The site considered here on GroES, a co-chaperonin from an uncultured virus, poses a mixed chemical problem. Nonpolar side chains on its strands and loops lie among glutamates, amides and accessible backbone groups. A binder has to cover the greasy parts while leaving the polar ones with a partner or with water. Every structure and binding effect described here is a computational prediction, with no measurement behind it.

The target sequence is: MENIPITPLADRVLIQPIEAEESTYGNIVVPDMGKDRPDFGNVLAVGPGRYDNNGNLVPMRVEVGQKVIMPKYGANTVEIEGEEYVLASESEILGVVNQ

The starting binder is a 116-residue nanobody: EVQLVESGGGLVQAGGSLRLSCAASGSVTGVVAVGWYRQAPGKQRVVVASIDNKGTLTYSNSVKGRFTISRDNAKNTVYLQMNSLKPEDTAVYYCWLLLFRRGKYWGQGTQVTVSS

Structure prediction before any mutation:
Amino acid sequence: MENIPITPLADRVLIQPIEAEESTYGNIVVPDMGKDRPDFGNVLAVGPGRYDNNGNLVPMRVEVGQKVIMPKYGANTVEIEGEEYVLASESEILGVVNQ
Amino acid sequence: EVQLVESGGGLVQAGGSLRLSCAASGSVTGVVAVGWYRQAPGKQRVVVASIDNKGTLTYSNSVKGRFTISRDNAKNTVYLQMNSLKPEDTAVYYCWLLLFRRGKYWGQGTQVTVSS
């Protein structure tokens, strides 16, 4: 298994953005030039969860390997060996894509 | 290039067992996670089981206690042992790999049919 260089704490999730590839729609190439953060990403790592006010661990609902819809705001970006990744709290993730 | 080939599917009576295999070939480096999806006719593809880079096993509630995911790193092979099969387990089963910096890859799938 690959050793991921970042271990998310609490309810945080490390996400590898899925770049909007140059997609062919029929014979048309759609360039991706200087776009903001992609909408989707693959979950690389998850934290252990956060504790509630009673000291109980609230387990993570997001799992490694899922495809997620990334937040518009508030999430941090980290760079690992020239590649950009998103480190977000679970509450900042908009949804899990079932596909 | 990475290629995934699922095998071990087939027709089985309810209550029976099957073991699926997924052989990975090509440049299989940087594996972050491995797992299985399934897709029943007319349904979305849904998660069945996975193993992450910490060795954490995850199962959907519908298969927990009946299915076991495992991996043989030396053979680049992922397995899904399916016990106590039910008709609702009928689906095409896909294995997948998530590779660091390279994204997610899936196989062509193997059909599992559970007769009542």
């Amino acid at each position: 298994m690959e050793n991921i260089p970042i271990t998310p704490l609490a309810d945080r999730v490390l996400i590898q953005p899925i770049e909007a590839e140059e997609s062919t729609y029929g014979n048309i190439v759609v360039p991706d030039m200087g776009k903001d953060r992609p909408d989707f990403g693959n979950v690389l790592a998850v934290g252990p969860g956060r504790y509630d006010n009673n000291g109980n661990l609230v387990p993570m609902r997001v799992e490694v390997g899922q495809k997620v819809i990334m937040p518009k705001y508030g999430a941090n970006t980290v760079e690992i060996e020239g590649e950009e990744y998103v480190l977000a709290s679970e509450s900042e993730i908009l949804g899990v894509v079932n596909q | 290039e990475v290629q995934l080939v699922e095998s071990g599917g087939g027709l089985v009576q309810a209550g029976g067992s099957l073991r699926l295999s997924c052989a990975a070939s090509g440049s299989v480096t940087g594996v972050v996670a491995v797992g299985w999806y399934r897709q029943a006719p007319g349904k979305q593809r849904v998660v069945v089981a996975s193993i992450d880079n910490k060795g954490t096993l995850t199962y959907s509630n519908s298969v927990k206690g009946r299915f076991t995911i495992s991996r043989d790193n030396a053979k680049n092979t992922v397995y899904l042992q399916m016990n106590s099969l039910k008709p609702e387990d009928t689906a095409v089963y896909y294995c997948w790999l998530l590779l660091f910096r390279r994204g997610k890859y899936w196989g062509q799938g193997t059909q599992v049919t559970v007769s009542s």

Residues are numbered sequentially along each chain, without an antibody numbering scheme. At the start, the binder's CDR1 lies along the target's N-terminus, CDR2 reaches target Met1, Glu2, Glu63 and Val64, and CDR3 spans the surface from target Asn42 and Leu44 to Glu81 and Glu83. Each variant is compared with the reference, the best design up to that point.

With threonine in place of Leu98 in CDR3, predicted binding is weaker. The leucine rests against target Asn42 and Leu44, whereas the variant cannot be placed on the target with confidence. A shorter, more polar side chain probably covers this surface less well.

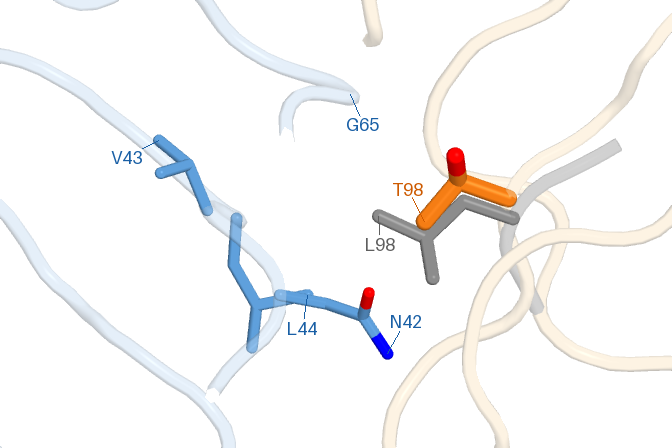
Threonine in place of Leu98 near target Asn42, Val43, Leu44 and Gly65, with the old side chain gray, the new one orange and target residues blue. These views use one predicted model apiece and draw its polar contacts as dashes; some don't hold up in repeat predictions, and the text doesn't count them.

Glutamate in place of Phe100, also in CDR3, weakens the modelled interaction. The phenyl ring contacts target Glu2, Ile4, Leu44 and Tyr85, and no reliable pose emerges for the variant. A carboxylate seems a poor match for a largely nonpolar patch that already has an acid at its edge.

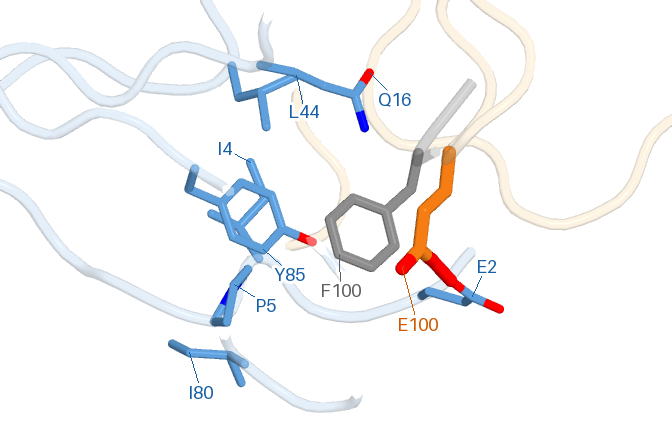
Glutamate in place of Phe100, with target Glu2, Ile4, Leu44 and Tyr85 among the residues shown.

Tryptophan in place of Gly103 in CDR3 gives weaker predicted binding. The glycine only grazes target Gln16 and Asn42, and the variant's position is uncertain. The indole may lack room, or the loop may need glycine's backbone freedom.

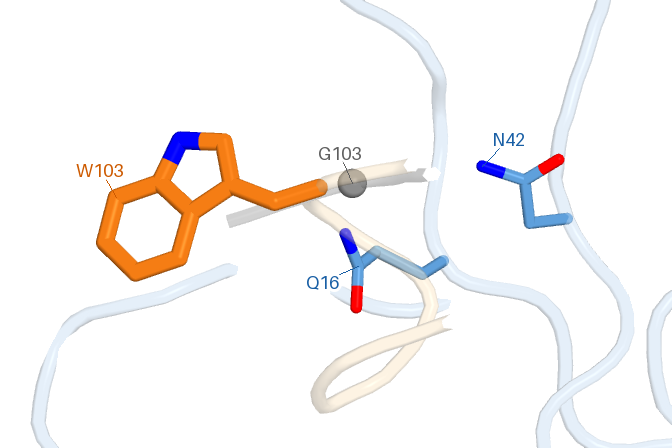
Tryptophan in place of Gly103, laid onto the earlier design's pose beside target Gln16 and Asn42.

With histidine in place of Lys104 in CDR3, the modelled interaction gets stronger. Both residues hydrogen-bond to the backbone of target Gly65, but histidine also lies against target Asn42. Binder Leu98 trades target Leu44 for Gly65, and binder Arg101 loses a hydrogen bond to the backbone of target Glu81. The compact ring plausibly adds contact while preserving the polar link. This variant becomes the reference.

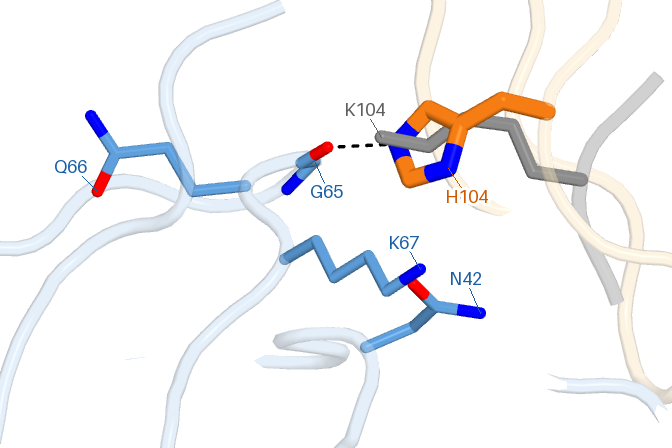
Histidine in place of Lys104 near target Asn42, Gly65, Gln66 and Lys67.

Arginine in place of Thr58 in CDR2 leaves predicted binding about the same. Threonine hardly reaches target Glu63, while arginine lies against it and forms a salt bridge. Meanwhile, binder Arg101 loses its salt bridge to target Glu83, so the gain and loss may cancel. The mutation is not kept.

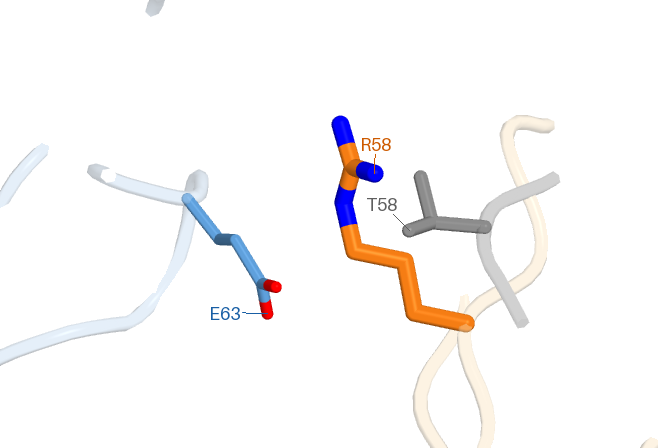
Arginine in place of Thr58 beside target Glu63.

Predicted binding is much weaker with methionine in place of Gly30 in CDR1. The glycine makes only a glancing contact with target Glu2, and the variant has no dependable pose. A side chain here might crowd the target's N-terminus or distort the loop that holds it.

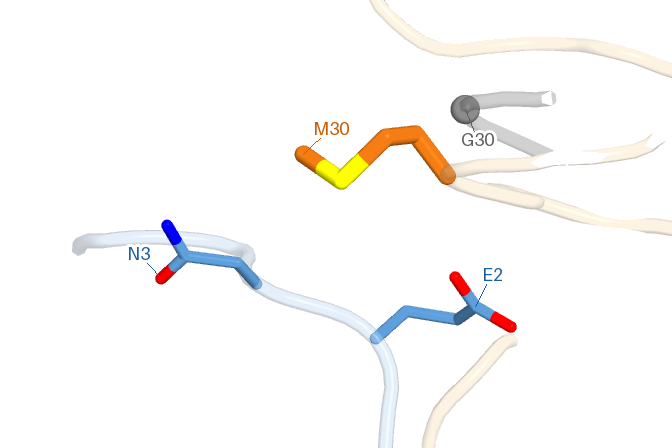
Methionine in place of Gly30 near target Glu2 and Asn3.

The next variant combines arginine in place of Lys54 and arginine in place of Thr58, both in CDR2, with leucine in place of Phe100, and the modelled interaction gets stronger. Where Lys54 only brushed target Thr7, Arg54 hydrogen-bonds to the backbone of target Val46. Arg58 again pairs with target Glu63. Leu100 keeps the ring's contacts with target Glu2 and Leu44 but gives up Gln16 and Tyr85.

Elsewhere, binder Val34 and Ile51 now meet target Met1, and binder Arg101 loses its salt bridge to target Glu83. Arg58 made little difference alone, but the other two mutations are not tested singly, so the credit cannot be assigned. All three pass into the new reference.

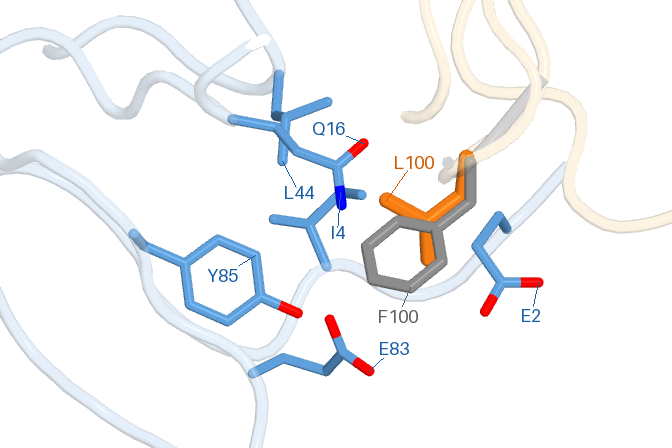
Leucine in place of Phe100, with target Glu2, Gln16, Leu44 and Tyr85 among the residues shown.

Serine in place of Asn53 in CDR2 makes no appreciable difference to predicted binding. Asparagine hydrogen-bonds to the backbone of target Glu2, while serine sits against target Ile4 and Leu44 and forms backbone hydrogen bonds with both. The pose shifts, and binder Arg54 loses its bond to target Val46, among other exchanges. These seem to balance out, and the reference stands.

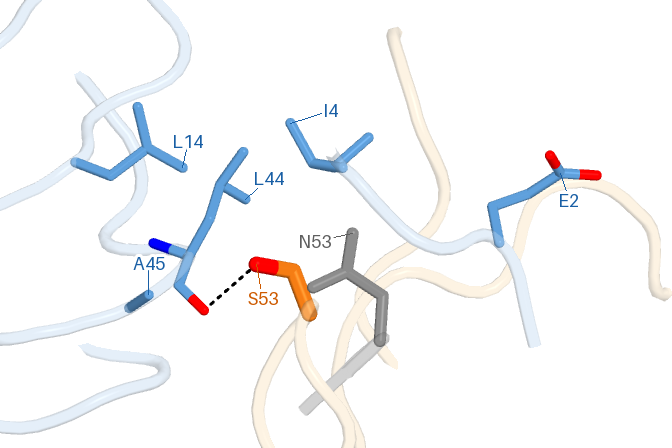
Serine in place of Asn53 near target Glu2, Ile4 and Leu44, with the old binder laid onto the new pose.

With tyrosine in place of Asn53, predicted binding is stronger. The bond to target Glu2 gives way to one with the backbone of target Ile6, and the residue settles against target Ile4, Leu14, Leu44 and Ala45. Tyrosine appears to suit this hydrophobic cluster because it offers both a broad nonpolar ring and a polar tip. Nearby, binder Val32 exchanges target Leu44 for Glu2 and Ile4, while binder Arg58 moves off target Glu63. The reference now carries Tyr53.

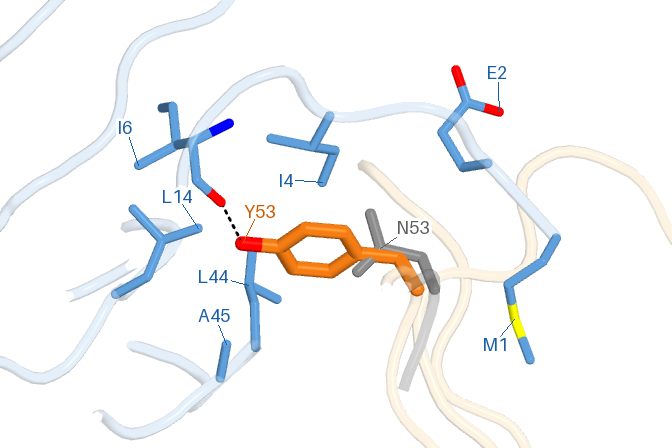
Tyrosine in place of Asn53 among target Ile4, Ile6, Leu14, Leu44 and Ala45, with the old binder laid onto the new pose.

Methionine in place of Trp96, at the base of CDR3, strengthens the modelled interaction. Tryptophan leans on target Val64 and Gly65, whereas methionine scarcely touches Gly65, so direct contact does not explain the gain. Binder Tyr37, in the framework, gains a hydrogen bond to the backbone of target Val64, and binder Val32 regains target Leu44 as binder Leu98 loses it. Removing the bulky ring may let the surrounding surface seat better. Met96 joins the reference.

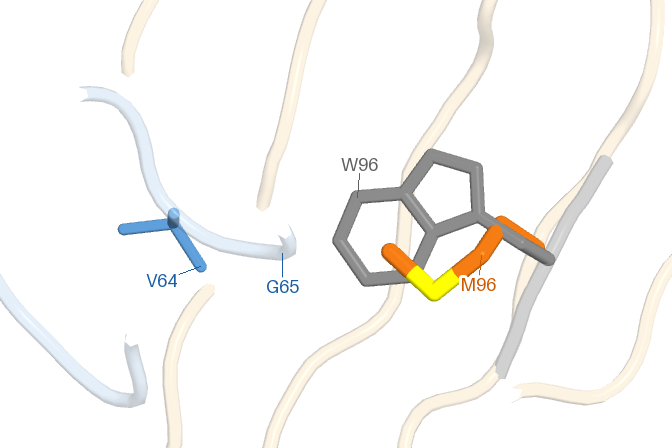
Methionine in place of Trp96 beside target Val64 and Gly65.

The modelled interaction gets much weaker with aspartate in place of Tyr53. Aspartate lies along target Glu2, Asn3 and Ile4 and hydrogen-bonds to the last two, but abandons target Leu14, Leu44, Ala45 and Ile6. Binder Val31 also loses its backbone pairing with target Glu2. The new polar bonds apparently cannot repay the loss of the buried ring.

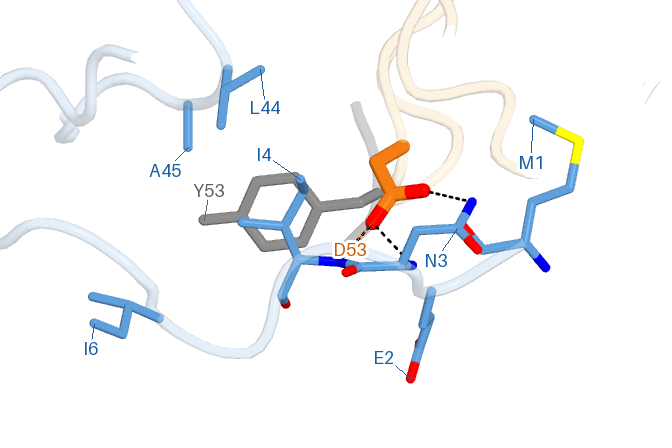
Aspartate in place of Tyr53, with target Glu2, Asn3, Ile4 and Leu44 among the residues shown.

Together, threonine in place of Asp52, serine in place of Tyr53 and phenylalanine in place of Leu100 make predicted binding far weaker. Thr52 keeps the CDR2 contact with target Val64, and Phe100 adds target Tyr85 to the leucine's partners, Glu2, Gln16 and Glu83. Ser53 leaves the hydrophobic cluster and bonds only to the backbone of target Glu2, while binder Val32 and Val34 lose contacts with the target's N-terminus. Losing tyrosine is the likeliest cause, though this variant does not isolate it.

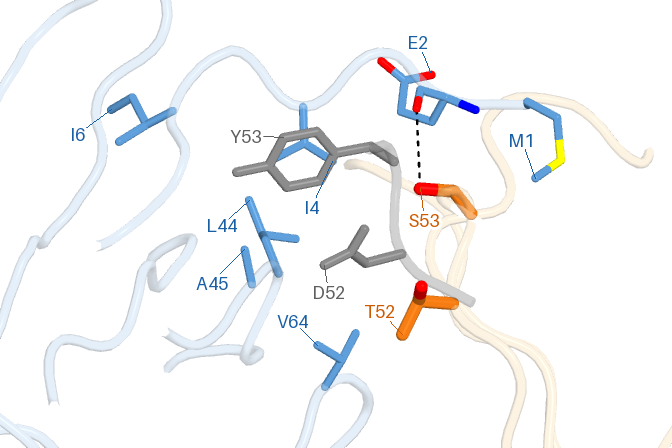
Serine in place of Tyr53 and threonine in place of Asp52, with target Glu2, Ile4, Leu44 and Val64 among the residues shown.

With phenylalanine in place of Leu99 in CDR3, the modelled interaction is essentially unchanged. Either side chain merely skims target Gln16, so the larger ring seems to find nothing more to cover. Binder Val32 slips off target Leu44, and binder Leu100 off target Glu2, at little apparent cost. The reference keeps its leucine.

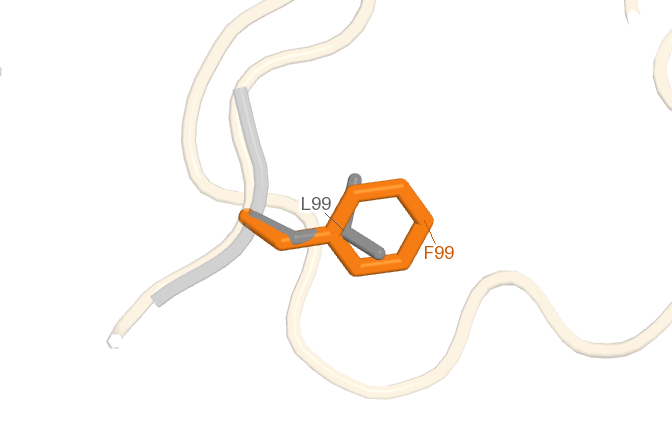
Phenylalanine in place of Leu99, with no target residue close enough to be drawn.

Isoleucine in place of Val32 in CDR1, combined with arginine in place of Ile51 and histidine in place of Tyr53 in CDR2, gives weaker predicted binding. Ile32 holds target Ile4 and Leu44 but loses Glu2. Arg51 finds no lasting partner where isoleucine touched target Met1. His53 contacts target Ile4 and bonds to the backbone of target Leu44, covering less of the cluster than tyrosine. Binder Tyr37 also loses its bond to target Val64. Any of the three mutations could contribute.

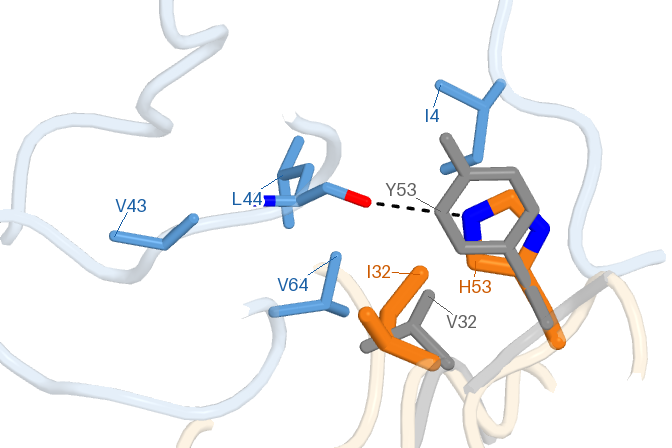
Histidine in place of Tyr53 and isoleucine in place of Val32 near target Ile4, Val43, Leu44 and Val64, with the old binder laid onto the new pose.

Tyrosine in place of Arg58 makes the modelled interaction weaker. In the current reference, this arginine rests on target Val46. Tyrosine instead contacts and hydrogen-bonds to target Glu63, and binder Ser50 loses target Val64. As with the earlier arginine mutation, reaching this glutamate does not by itself appear to bring a gain.

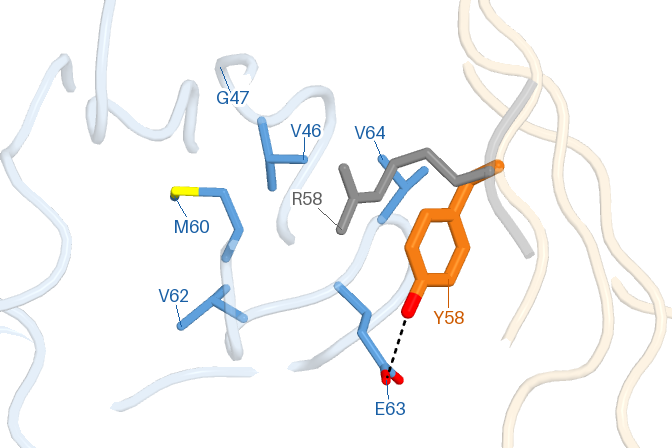
Tyrosine in place of Arg58, with target Val46, Glu63 and Val64 among the residues shown.

Predicted binding is far weaker with leucine in place of Arg101 in CDR3. In the current reference, the arginine again forms a salt bridge with target Glu83. Leucine still touches that residue and keeps the backbone hydrogen bond to target Gln16, but offers the acid no countercharge. Binder Val32 and Val34 also lose contacts with the target's N-terminus. The charge probably matters, although the salt bridge has come and gone in earlier models.

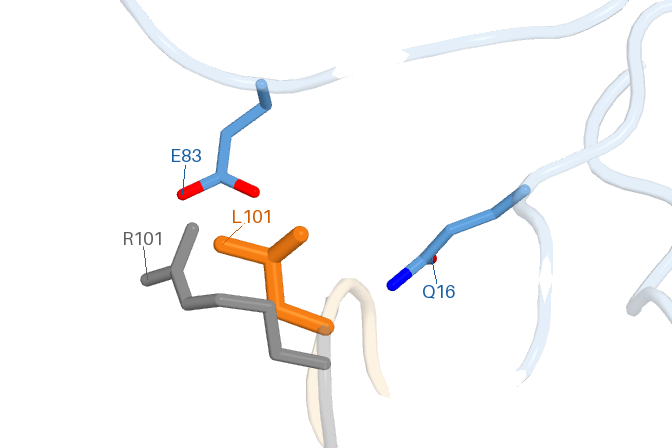
Leucine in place of Arg101 beside target Gln16 and Glu83.

With lysine in place of Arg58, the modelled interaction gets much weaker. Arginine's firm contact with target Val46 becomes a light touch on target Val46, Met60 and Val62, and both binder Tyr37 and Ser50 lose target Val64. Since the charge is unchanged, arginine's reach and flat guanidinium group may be what suits this pose. The contacts do not fully explain the size of the loss.

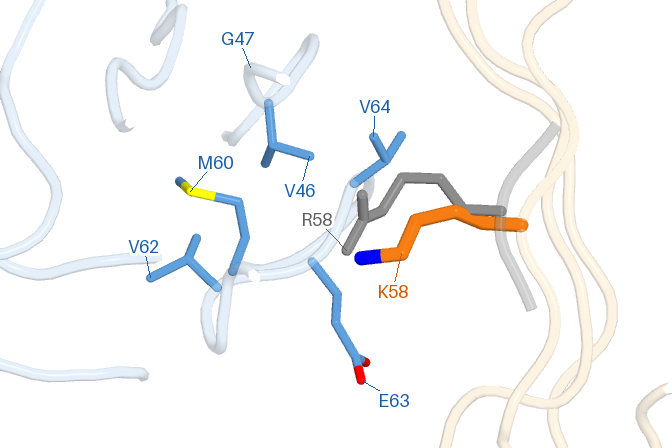
Lysine in place of Arg58, with target Val46, Met60, Val62 and Val64 among the residues shown.

Isoleucine in place of Tyr53 yields far weaker predicted binding. It touches target Glu2, Ile4 and Leu44, but misses Leu14 and Ala45 and makes no hydrogen bond to Ile6. Binder Val32 loses target Ile4, and binder Val34 loses target Met1. Hydrophobicity alone seems insufficient without tyrosine's length, ring shape and hydroxyl.

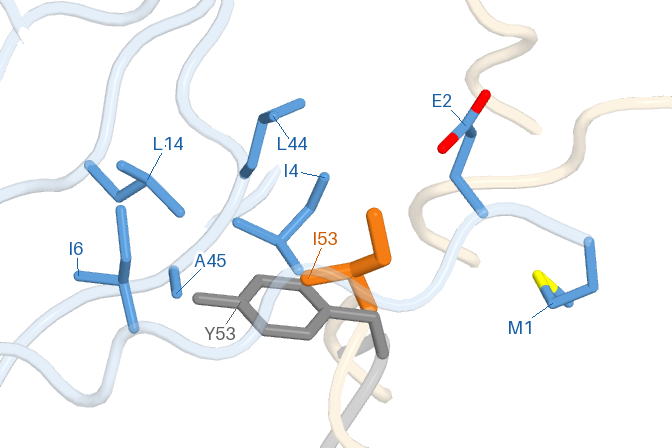
Isoleucine in place of Tyr53, with target Ile4, Ile6, Leu14, Leu44 and Ala45 among the residues shown.

The best design overall is the reference established by the Met96 mutation. It differs from the start at Tyr53, Arg54, Arg58, Met96, Leu100 and His104. Its predicted binding is much stronger than that of the starting design, and its interface is modelled with confidence.

The final sequence is: EVQLVESGGGLVQAGGSLRLSCAASGSVTGVVAVGWYRQAPGKQRVVVASIDYRGTLRYSNSVKGRFTISRDNAKNTVYLQMNSLKPEDTAVYYCMLLLLRRGHYWGQGTQVTVSS

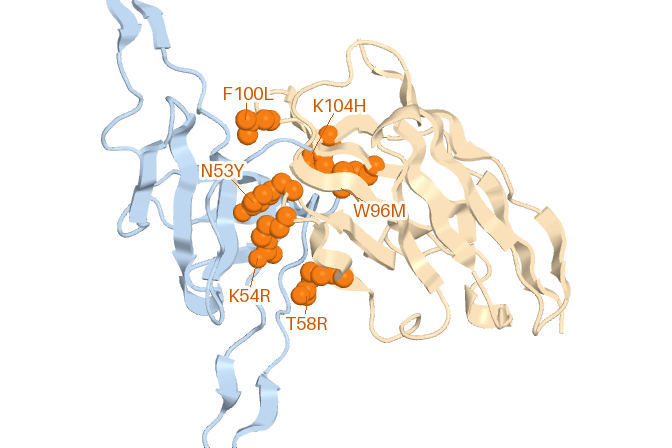
The whole final complex, with the target pale blue, the binder pale orange and the side chains that differ from the start as orange spheres.

The predictions favor a binder that fills the target's Ile4, Leu14, Leu44 and Ala45 cluster while hydrogen-bonding to the backbone of Ile6. Tyrosine at binder position 53 does both, and no other residue tried there matches it. Alongside it, binder Val31, Val32, Val34, Ile51 and Arg71 hold the target's N-terminus.

Around that core, the models favor arginine at binder position 101 for target Glu83, and arginine over lysine or tyrosine at 58 beside target Val46. Binder Arg54 bonds to the backbone of that valine, though its separate value is untested. Histidine at binder position 104 suits target Asn42 and Gly65. Methionine is preferred to tryptophan at 96, where it accompanies a bond from binder Tyr37 to the backbone of target Val64. Binder positions 98 and 100 appear to need nonpolar side chains, while 99 accepts either leucine or phenylalanine.

The predictions argue against acids at binder positions 53 and 100, large side chains in place of Gly30 or Gly103, and removal of the charge at 101. They also give little reason to pursue target Glu63 for its own sake, or to add hydrogen bonds at the expense of covering the hydrophobic cluster.